# Substitutions in a nanobody against a PaaI family thioesterase

The target is a PaaI family thioesterase from Nevskiaceae: MDSSNNTLQPRLDAAAVETIIRRGLPIAERTDFSIVRIGPGVAEMRFGYAAWMVRPGGSVSGPVLMMATDTAMYAVLLAHTQGEEMALTSDLTFHFLGRARPGDLRVMARLLKLGRRVAVMEVEIRDVADTLVMHASGTYMRPPAAGLKQLS

The starting nanobody, numbered sequentially rather than by an antibody scheme, is: QVQLAESGGGLVQAGGSLRLSCAASGRTSDIYFMGWFRQAPGKERDFVAGIYVSIGKTYYADSVKGRFTITRDNYKNTLYLQMDSLKPEDTAVYYCKGNLFDEERGRFGDVWGQGTLVTVSS

Predicted complex (target, then binder):
């Protein structure tokens, strides 16, 4: 179960992670989110509600849930890699578990593995009424080490 | 290893007020969100109000907005629900819930209190 190789320590705090996301992702400038807490292998994110987020029928749309998921995965990765901004999403698997009521989303991302070339993560999202509406897993591809991978 | 204990329920006349408390004990640092739910006779358990522990952002069911106020005392690890302008429809068993994340084991979890009865008479 727990070993020293599986115990991740963050390298950045919530404010630093949030700054990097806002600077590096133009869509984030139009999004009311906050990185609430960074802990060992974890990022907590509040994804703020706006009227554009709803679909016909009055629930938060699937694409918004997917965007919140990807943002939180990026946040937990940034926190544990000293702001490795060049990492790219490789694979995401989404399980839409219920209708998300209009309102802020509560997003928790967990870093499952931080390998040399890939990071594996999972996310849970709850809506304003505490309903679990999304579970996701995914991977990010990490860039090669500075200077070394480019020569091979 | 988190325990929740509610108190403050009772009988009150319509238009009156009550304040519920939920004392958290154990590994309270694992709690990232706390809320109140209620279950009226013959009905499902419904969300009433919640609070995001680290930033204090609050959420309310439409049926209680403007009448109920959720707060948390971080020093005492106690969640409160101030219920004003009570109606007979508010009669229910009120439950405290905590959403947990165990950082050492990487596990999500939930914990519930035992409930406290609120009866609002006309």
């Amino acid at each position: 179960m727990d070993s020293s190789n599986n115990t991740l320590q963050p390298r950045l705090d919530a404010a630093a992670v949030e700054t990097i996301i806002r600077r590096g992702l133009p869509i984030a400038e139009r999004t009311d989110f906050s990185i609430v807490r960074i802990g060992p292998g974890v990022a907590e994110m509040r994804f703020g509600y706006a009227a554009w987020m709803v679909r016909p029928g009055g629930s938060v749309s699937g694409p918004v849930l997917m965007m919140a998921t990807d943002t939180a995965m990026y946040a937990v990765l940034l926190a544990h890699t000293q702001g490795e901004e060049m990492a790219l999403t490789s694979d995401l698997t989404f399980h839409f578990l219920g209708r998300a009521r209009p309102g802020d989303l509560r997003v928790m991302a967990r870093l499952l593995k931080l390998g040399r070339r890939v990071a594996v993560m999972e996310v849970e999202i709850r809506d304003v009424a505490d309903t679990l509406v999304m579970h996701a897993s995914g991977t990010y591809m990490r860039p090669p080490a500075a200077g070394l991978k480019q020569l091979s | 290893q988190v325990q929740l204990a509610e108190s403050g329920g009772g009988l009150v006349q319509a238009g009156g007020s009550l304040r519920l408390s939920c004392a958290a004990s154990g590994r309270t640092s694992d709690i990232y969100f706390m809320g109140w739910f209620r279950q009226a006779p013959g009905k499902e358990r419904d969300f009433v109000a919640g609070i995001y522990v680290s930033i204090g952002k609050t959420y309310y069911a439409d049926s209680v907005k403007g009448r109920f106020t959720i707060t948390r005392d971080n020093y005492k690890n106690t969640l409160y629900l101030q219920m004003d302008s009570l109606k007979p429809e508010d009669t229910a068993v009120y439950y405290c819930k905590g959403n947990l994340f165990d950082e050492e084991r990487g596990r999500f979890g939930d914990v519930w209190g035992q409930g406290t009865l609120v009866t609002v008479s006309s």

All structures and binding changes here are computed predictions, not laboratory measurements.

## Round 1: F33W

The binder's F33, in CDR1, rests against target R106. Could F33W cost the binder some of its grip?

Yes, the predicted grip loosens, and the variant has no reliable pose. Tryptophan may be too bulky here. The starting design remains the parent sequence, the best so far and the base for the next substitution.

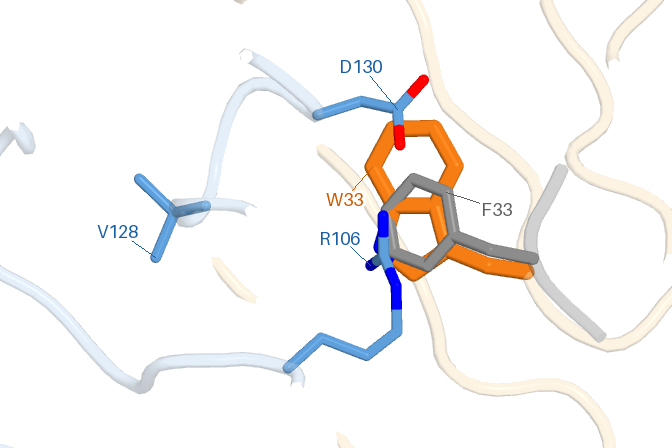
F33W near target R106, V128 and D130, with the old side chain gray, the new one orange and target residues blue. The close-ups each come from a single predicted structure, whose polar contacts are dashed; a bond that most other predictions lack is treated as absent in the text.

## Round 2: F33H

F33H puts a smaller, polar ring in place of the one touching target R106. Does binding rise?

No, predicted binding falls, with no convincing placement. Since larger and smaller rings both lose, phenylalanine's shape and nonpolar face may suit the arginine best.

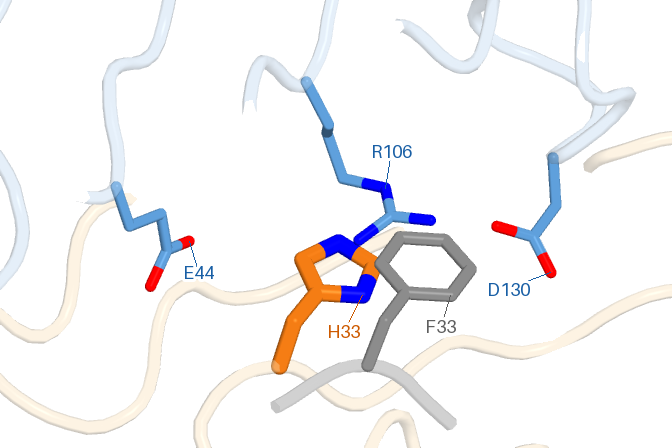
F33H beside target E44, R106 and D130.

## Round 3: S54T, K97T and N99E

In CDR2, S54 grazes target V36. In CDR3, K97 forms a salt bridge with target D130 while sitting near the like-charged R126, and N99 hydrogen-bonds to D130. Does the S54T, K97T, N99E variant gain or lose affinity?

It loses predicted affinity, and its pose is uncertain. Removing a positive charge and adding a negative one beside D130 could be responsible, though no substitution is tested alone.

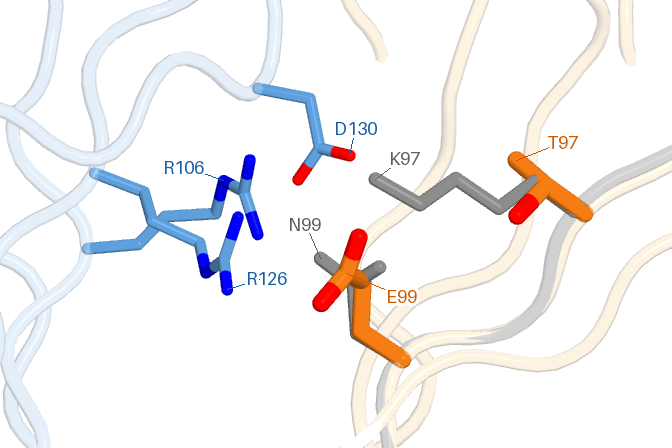
N99E and K97T overlaid on the parent's pose, near target R106, R126 and D130.

## Round 4: E104Y

The binder's E104, in CDR3, has no lasting contact with the target. Could E104Y weaken the grip?

Yes, the modelled grip weakens, and no dependable pose emerges. The contacts do not explain this.

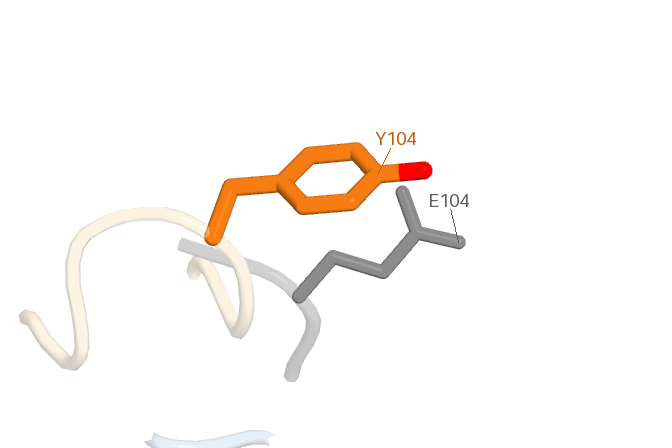
E104Y, with no target residue close enough to draw.

## Round 5: F33M, I55V and F108L

F33 touches target R106, I55 in CDR2 meets target V36, and F108 in CDR3 lies against target M108 and E124. Does binding rise after F33M, I55V and F108L?

No, computed binding drops, leaving the placement unclear. All three stay hydrophobic but shrink, so they may fill the interface less well together.

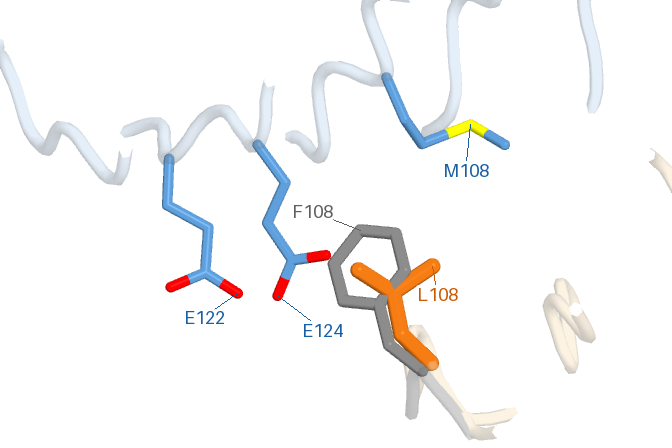
F108L overlaid on the parent's pose, near target M108, E122 and E124.

## Round 6: F33A, E103F and G106P

Besides F33's contact with target R106, this round involves CDR3: E103 pairs with target R37 and touches P40, while G106 makes a backbone hydrogen bond to target R110. Does the F33A, E103F, G106P variant gain or lose affinity?

It is predicted to lose affinity and has no trustworthy pose. The missing ring, the lost charge or proline's rigid backbone could each contribute.

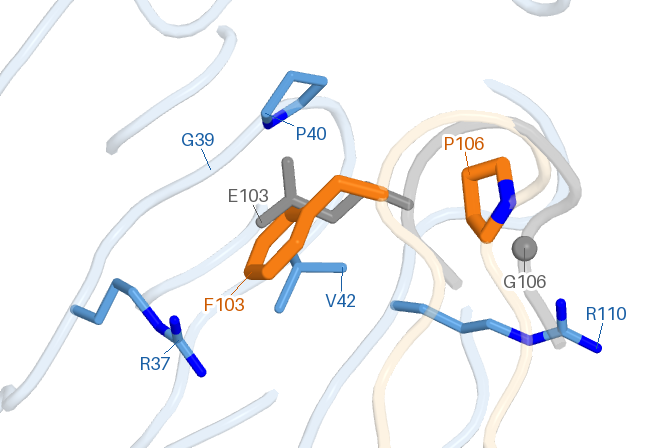
E103F and G106P near target R37, P40 and R110.

## Round 7: Y52Q, Y59F and F108Y

In CDR2, Y52 leans on target V36 and R106, while Y59 hydrogen-bonds to target D104 and touches V128. F108 meets target M108 and E124. Could Y52Q, Y59F and F108Y cost some grip?

Yes, the predicted hold slackens, and the pose is unresolved. Losing the ring at 52 or the hydroxyl at 59 might matter, but the effects cannot be separated. The parent sequence is still the starting design.

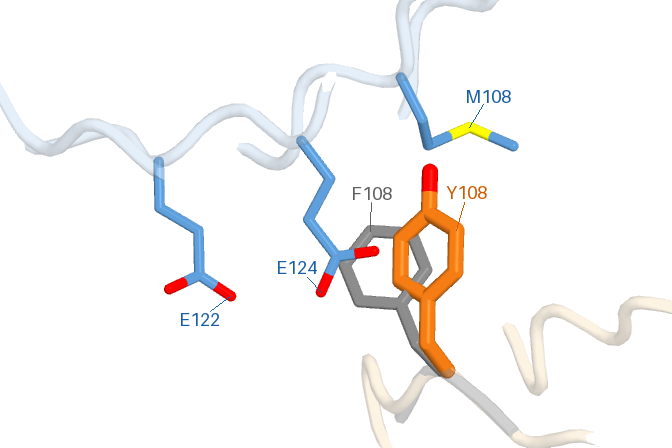
F108Y overlaid on the parent's pose, near target M108, E122 and E124.

## Round 8: Y32Q

Y32, in CDR1, sits against target E44 and M108. Does binding rise after Y32Q?

Yes, predicted binding rises sharply, and this variant becomes the parent sequence. Q32 hydrogen-bonds to target E44, as do the binder's Y52 and S54, and I55 reaches target R46. Three contacts disappear: F33 with target R106, and both framework F37 and N99 with target D130. Removing the bulky ring probably lets the binder settle with hydrogen-bond donors around E44's carboxylate.

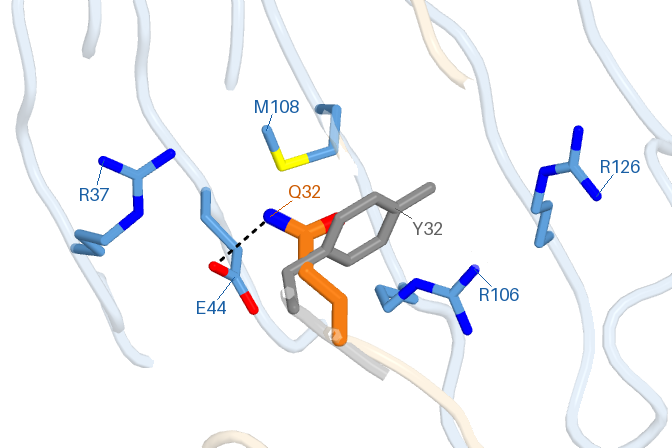
Y32Q among target R37, E44, R106 and M108.

## Round 9: F101H

F101, in CDR3, nestles against target V42, M108 and R110. Does the F101H variant gain or lose affinity?

It loses a great deal of predicted affinity, with no credible pose. Valine, methionine and the arginine's hydrocarbon stem form a greasy patch that probably suits polar histidine poorly.

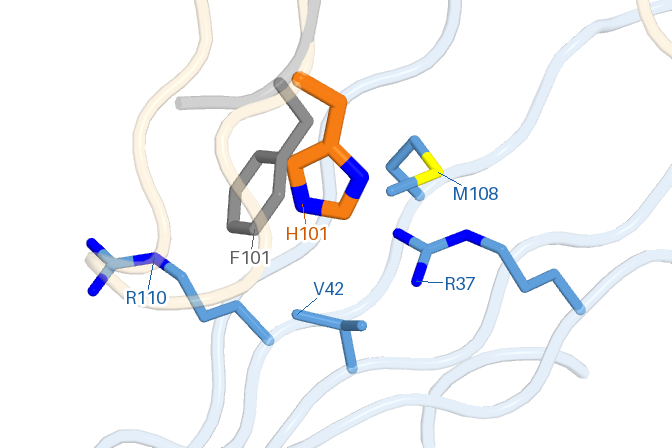
F101H overlaid on the parent's pose, near target V42, M108 and R110.

## Round 10: Y59F

Y59 hydrogen-bonds to target D104 and lies against both it and V128. Could Y59F, on its own, loosen the grip?

Yes, the modelled grip loosens greatly, and the binder cannot be placed reliably. Only a hydroxyl is removed, which suggests that its bond to D104 is an important anchor.

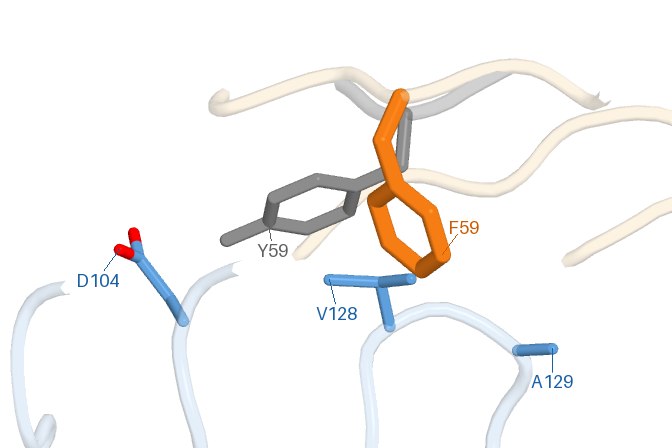
Y59F overlaid on the parent's pose, near target D104, V128 and A129.

## Round 11: Q32Y, S54T and F108W

Q32 and S54 both hydrogen-bond to target E44, and F108 contacts target M108 and E124. Does binding rise after Q32Y, S54T and F108W?

No, computed binding falls steeply, with the pose in doubt. Restoring tyrosine plausibly undoes round 8's gain, although added bulk at 54 or 108 may also hurt.

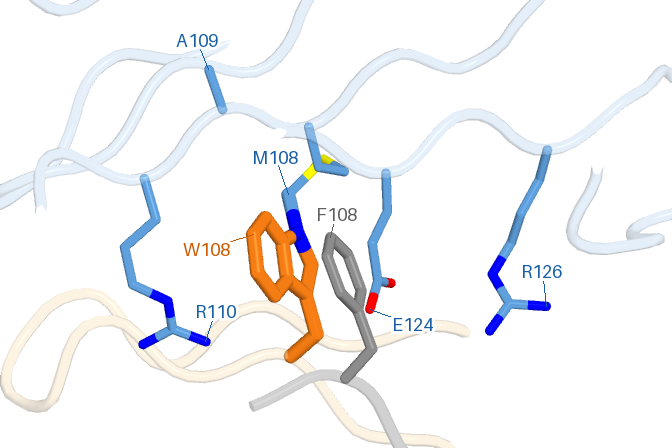
F108W near target M108, R110, E124 and R126.

## Round 12: Q32N, Y52W and F108R

Q32 and Y52 hydrogen-bond to target E44, with Y52 also resting on E44, R46 and R106. F108 still meets target M108 and E124. Does the Q32N, Y52W, F108R variant gain or lose affinity?

It gains predicted affinity and becomes the parent sequence. W52 keeps the E44 bond and extends its reach to target M45 and L105. N32 only brushes the target, while R108 leaves target M108, stays against E124 and sits near the like-charged R126. F33 regains target R106, but I55 loses target R46 and G106 loses its bond to target R110.

Tryptophan's broad ring, which still carries a donor, is an appealing explanation, but the three substitutions share the credit.

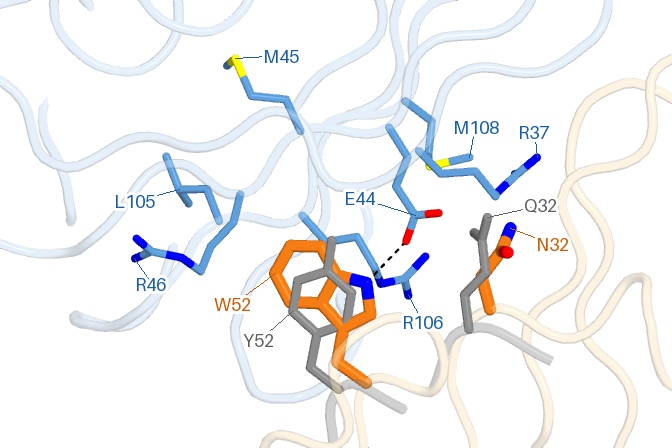
Y52W and Q32N near target E44, M45, R46, L105 and R106.

## Round 13: K57S, K97L and F101L

K57, in CDR2, forms a salt bridge with target D104 near the like-charged R46. K97 bonds to the side chain and backbone of target D130, and F101 covers target V42, M108 and R110. Could K57S, K97L and F101L cost some grip?

Yes, much of the predicted grip goes, and no clear pose remains. Giving up two salt bridges and an aromatic ring at once is the likely cause.

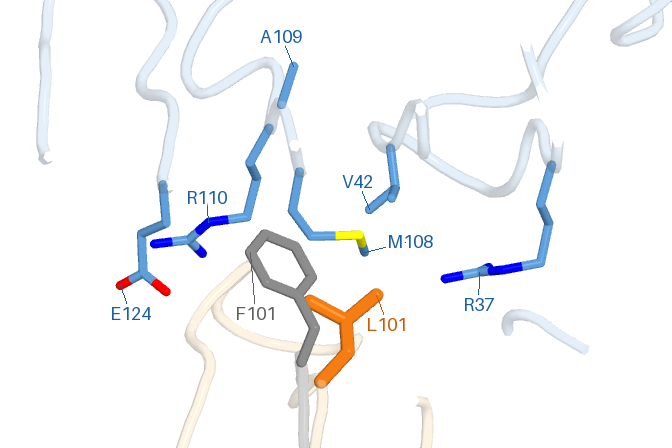
F101L overlaid on the parent's pose, near target V42, M108 and R110.

## Round 14: W52F, E103R and D110E

W52 bonds to target E44 and spreads over its neighbors. E103 now just skims target P40, and D110 in CDR3 pairs with target R126 near the like-charged D130. Does binding rise after W52F, E103R and D110E?

No, modelled binding drops far, without a dependable placement. Phenylalanine cannot donate a hydrogen bond to E44, though the reversed charge at 103 or the longer acid at 110 could also be responsible.

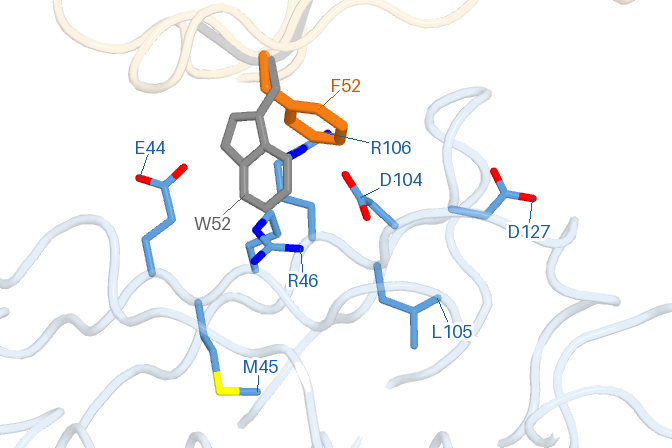
W52F overlaid on the parent's pose, near target E44, R46, L105 and R106.

## Round 15: N32L, F33Y and S54A

N32 lightly touches target R37, E44, R106 and M108. F33 rests on target R106 and D130, and S54 hydrogen-bonds to target E44. Does the N32L, F33Y, S54A variant gain or lose affinity?

It loses heavily in predicted affinity, and the pose shifts. L32 lies against target V36, R37 and E44, while Y33 keeps R106 and bonds to the backbone of target V128. The binder's F37, I55 and K57 pick up target A129, R46 and D32, respectively.

However, A54 makes no steady contact, and W52 loses target E44 and M45. The new contacts apparently cannot replace the hydrogen bonds to E44.

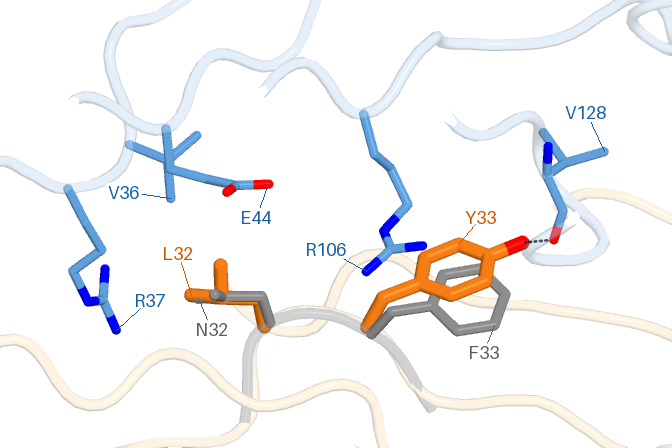
F33Y and N32L near target V36, R37, E44, R106 and V128, with the parent overlaid on the new pose.

## What this target wants from a binder

The best design comes from round 12 and differs from the start by Y32N, Y52W and F108R. It has a confidently modelled interface and far better predicted binding.

Its sequence is: QVQLAESGGGLVQAGGSLRLSCAASGRTSDINFMGWFRQAPGKERDFVAGIWVSIGKTYYADSVKGRFTITRDNYKNTLYLQMDSLKPEDTAVYYCKGNLFDEERGRRGDVWGQGTLVTVSS

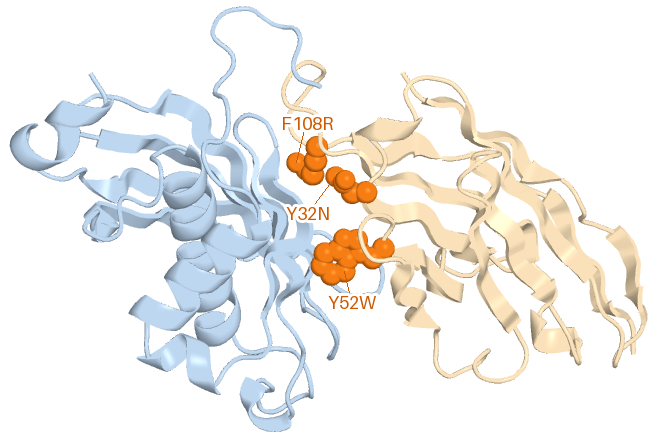
The final complex, with the target pale blue, the binder pale orange and side chains that differ from the start shown as orange spheres.

The predictions favor hydrogen-bond donors around target E44, supplied by the binder's W52 and S54, with a polar amide instead of tyrosine at 32. Single substitutions also support tyrosine at 59 for target D104, phenylalanine at 101 for the target's V42, M108 and R110 patch, and, at least in the starting design, phenylalanine at 33 beside target R106.

Three salt bridges also carry the modelled interface: binder K57 to target D104, K97 to target D130, and D110 to target R126. These look worth keeping, although they were only changed in combinations. R108 is accommodated beside target E124, but its own contribution is unknown.

The predictions argue against histidine at 33 or 101, tryptophan at 33, removing Y59's hydroxyl, and trading the E44 hydrogen bonds for contacts elsewhere. Even a position with no steady contact, such as the binder's E104, may not be free to change.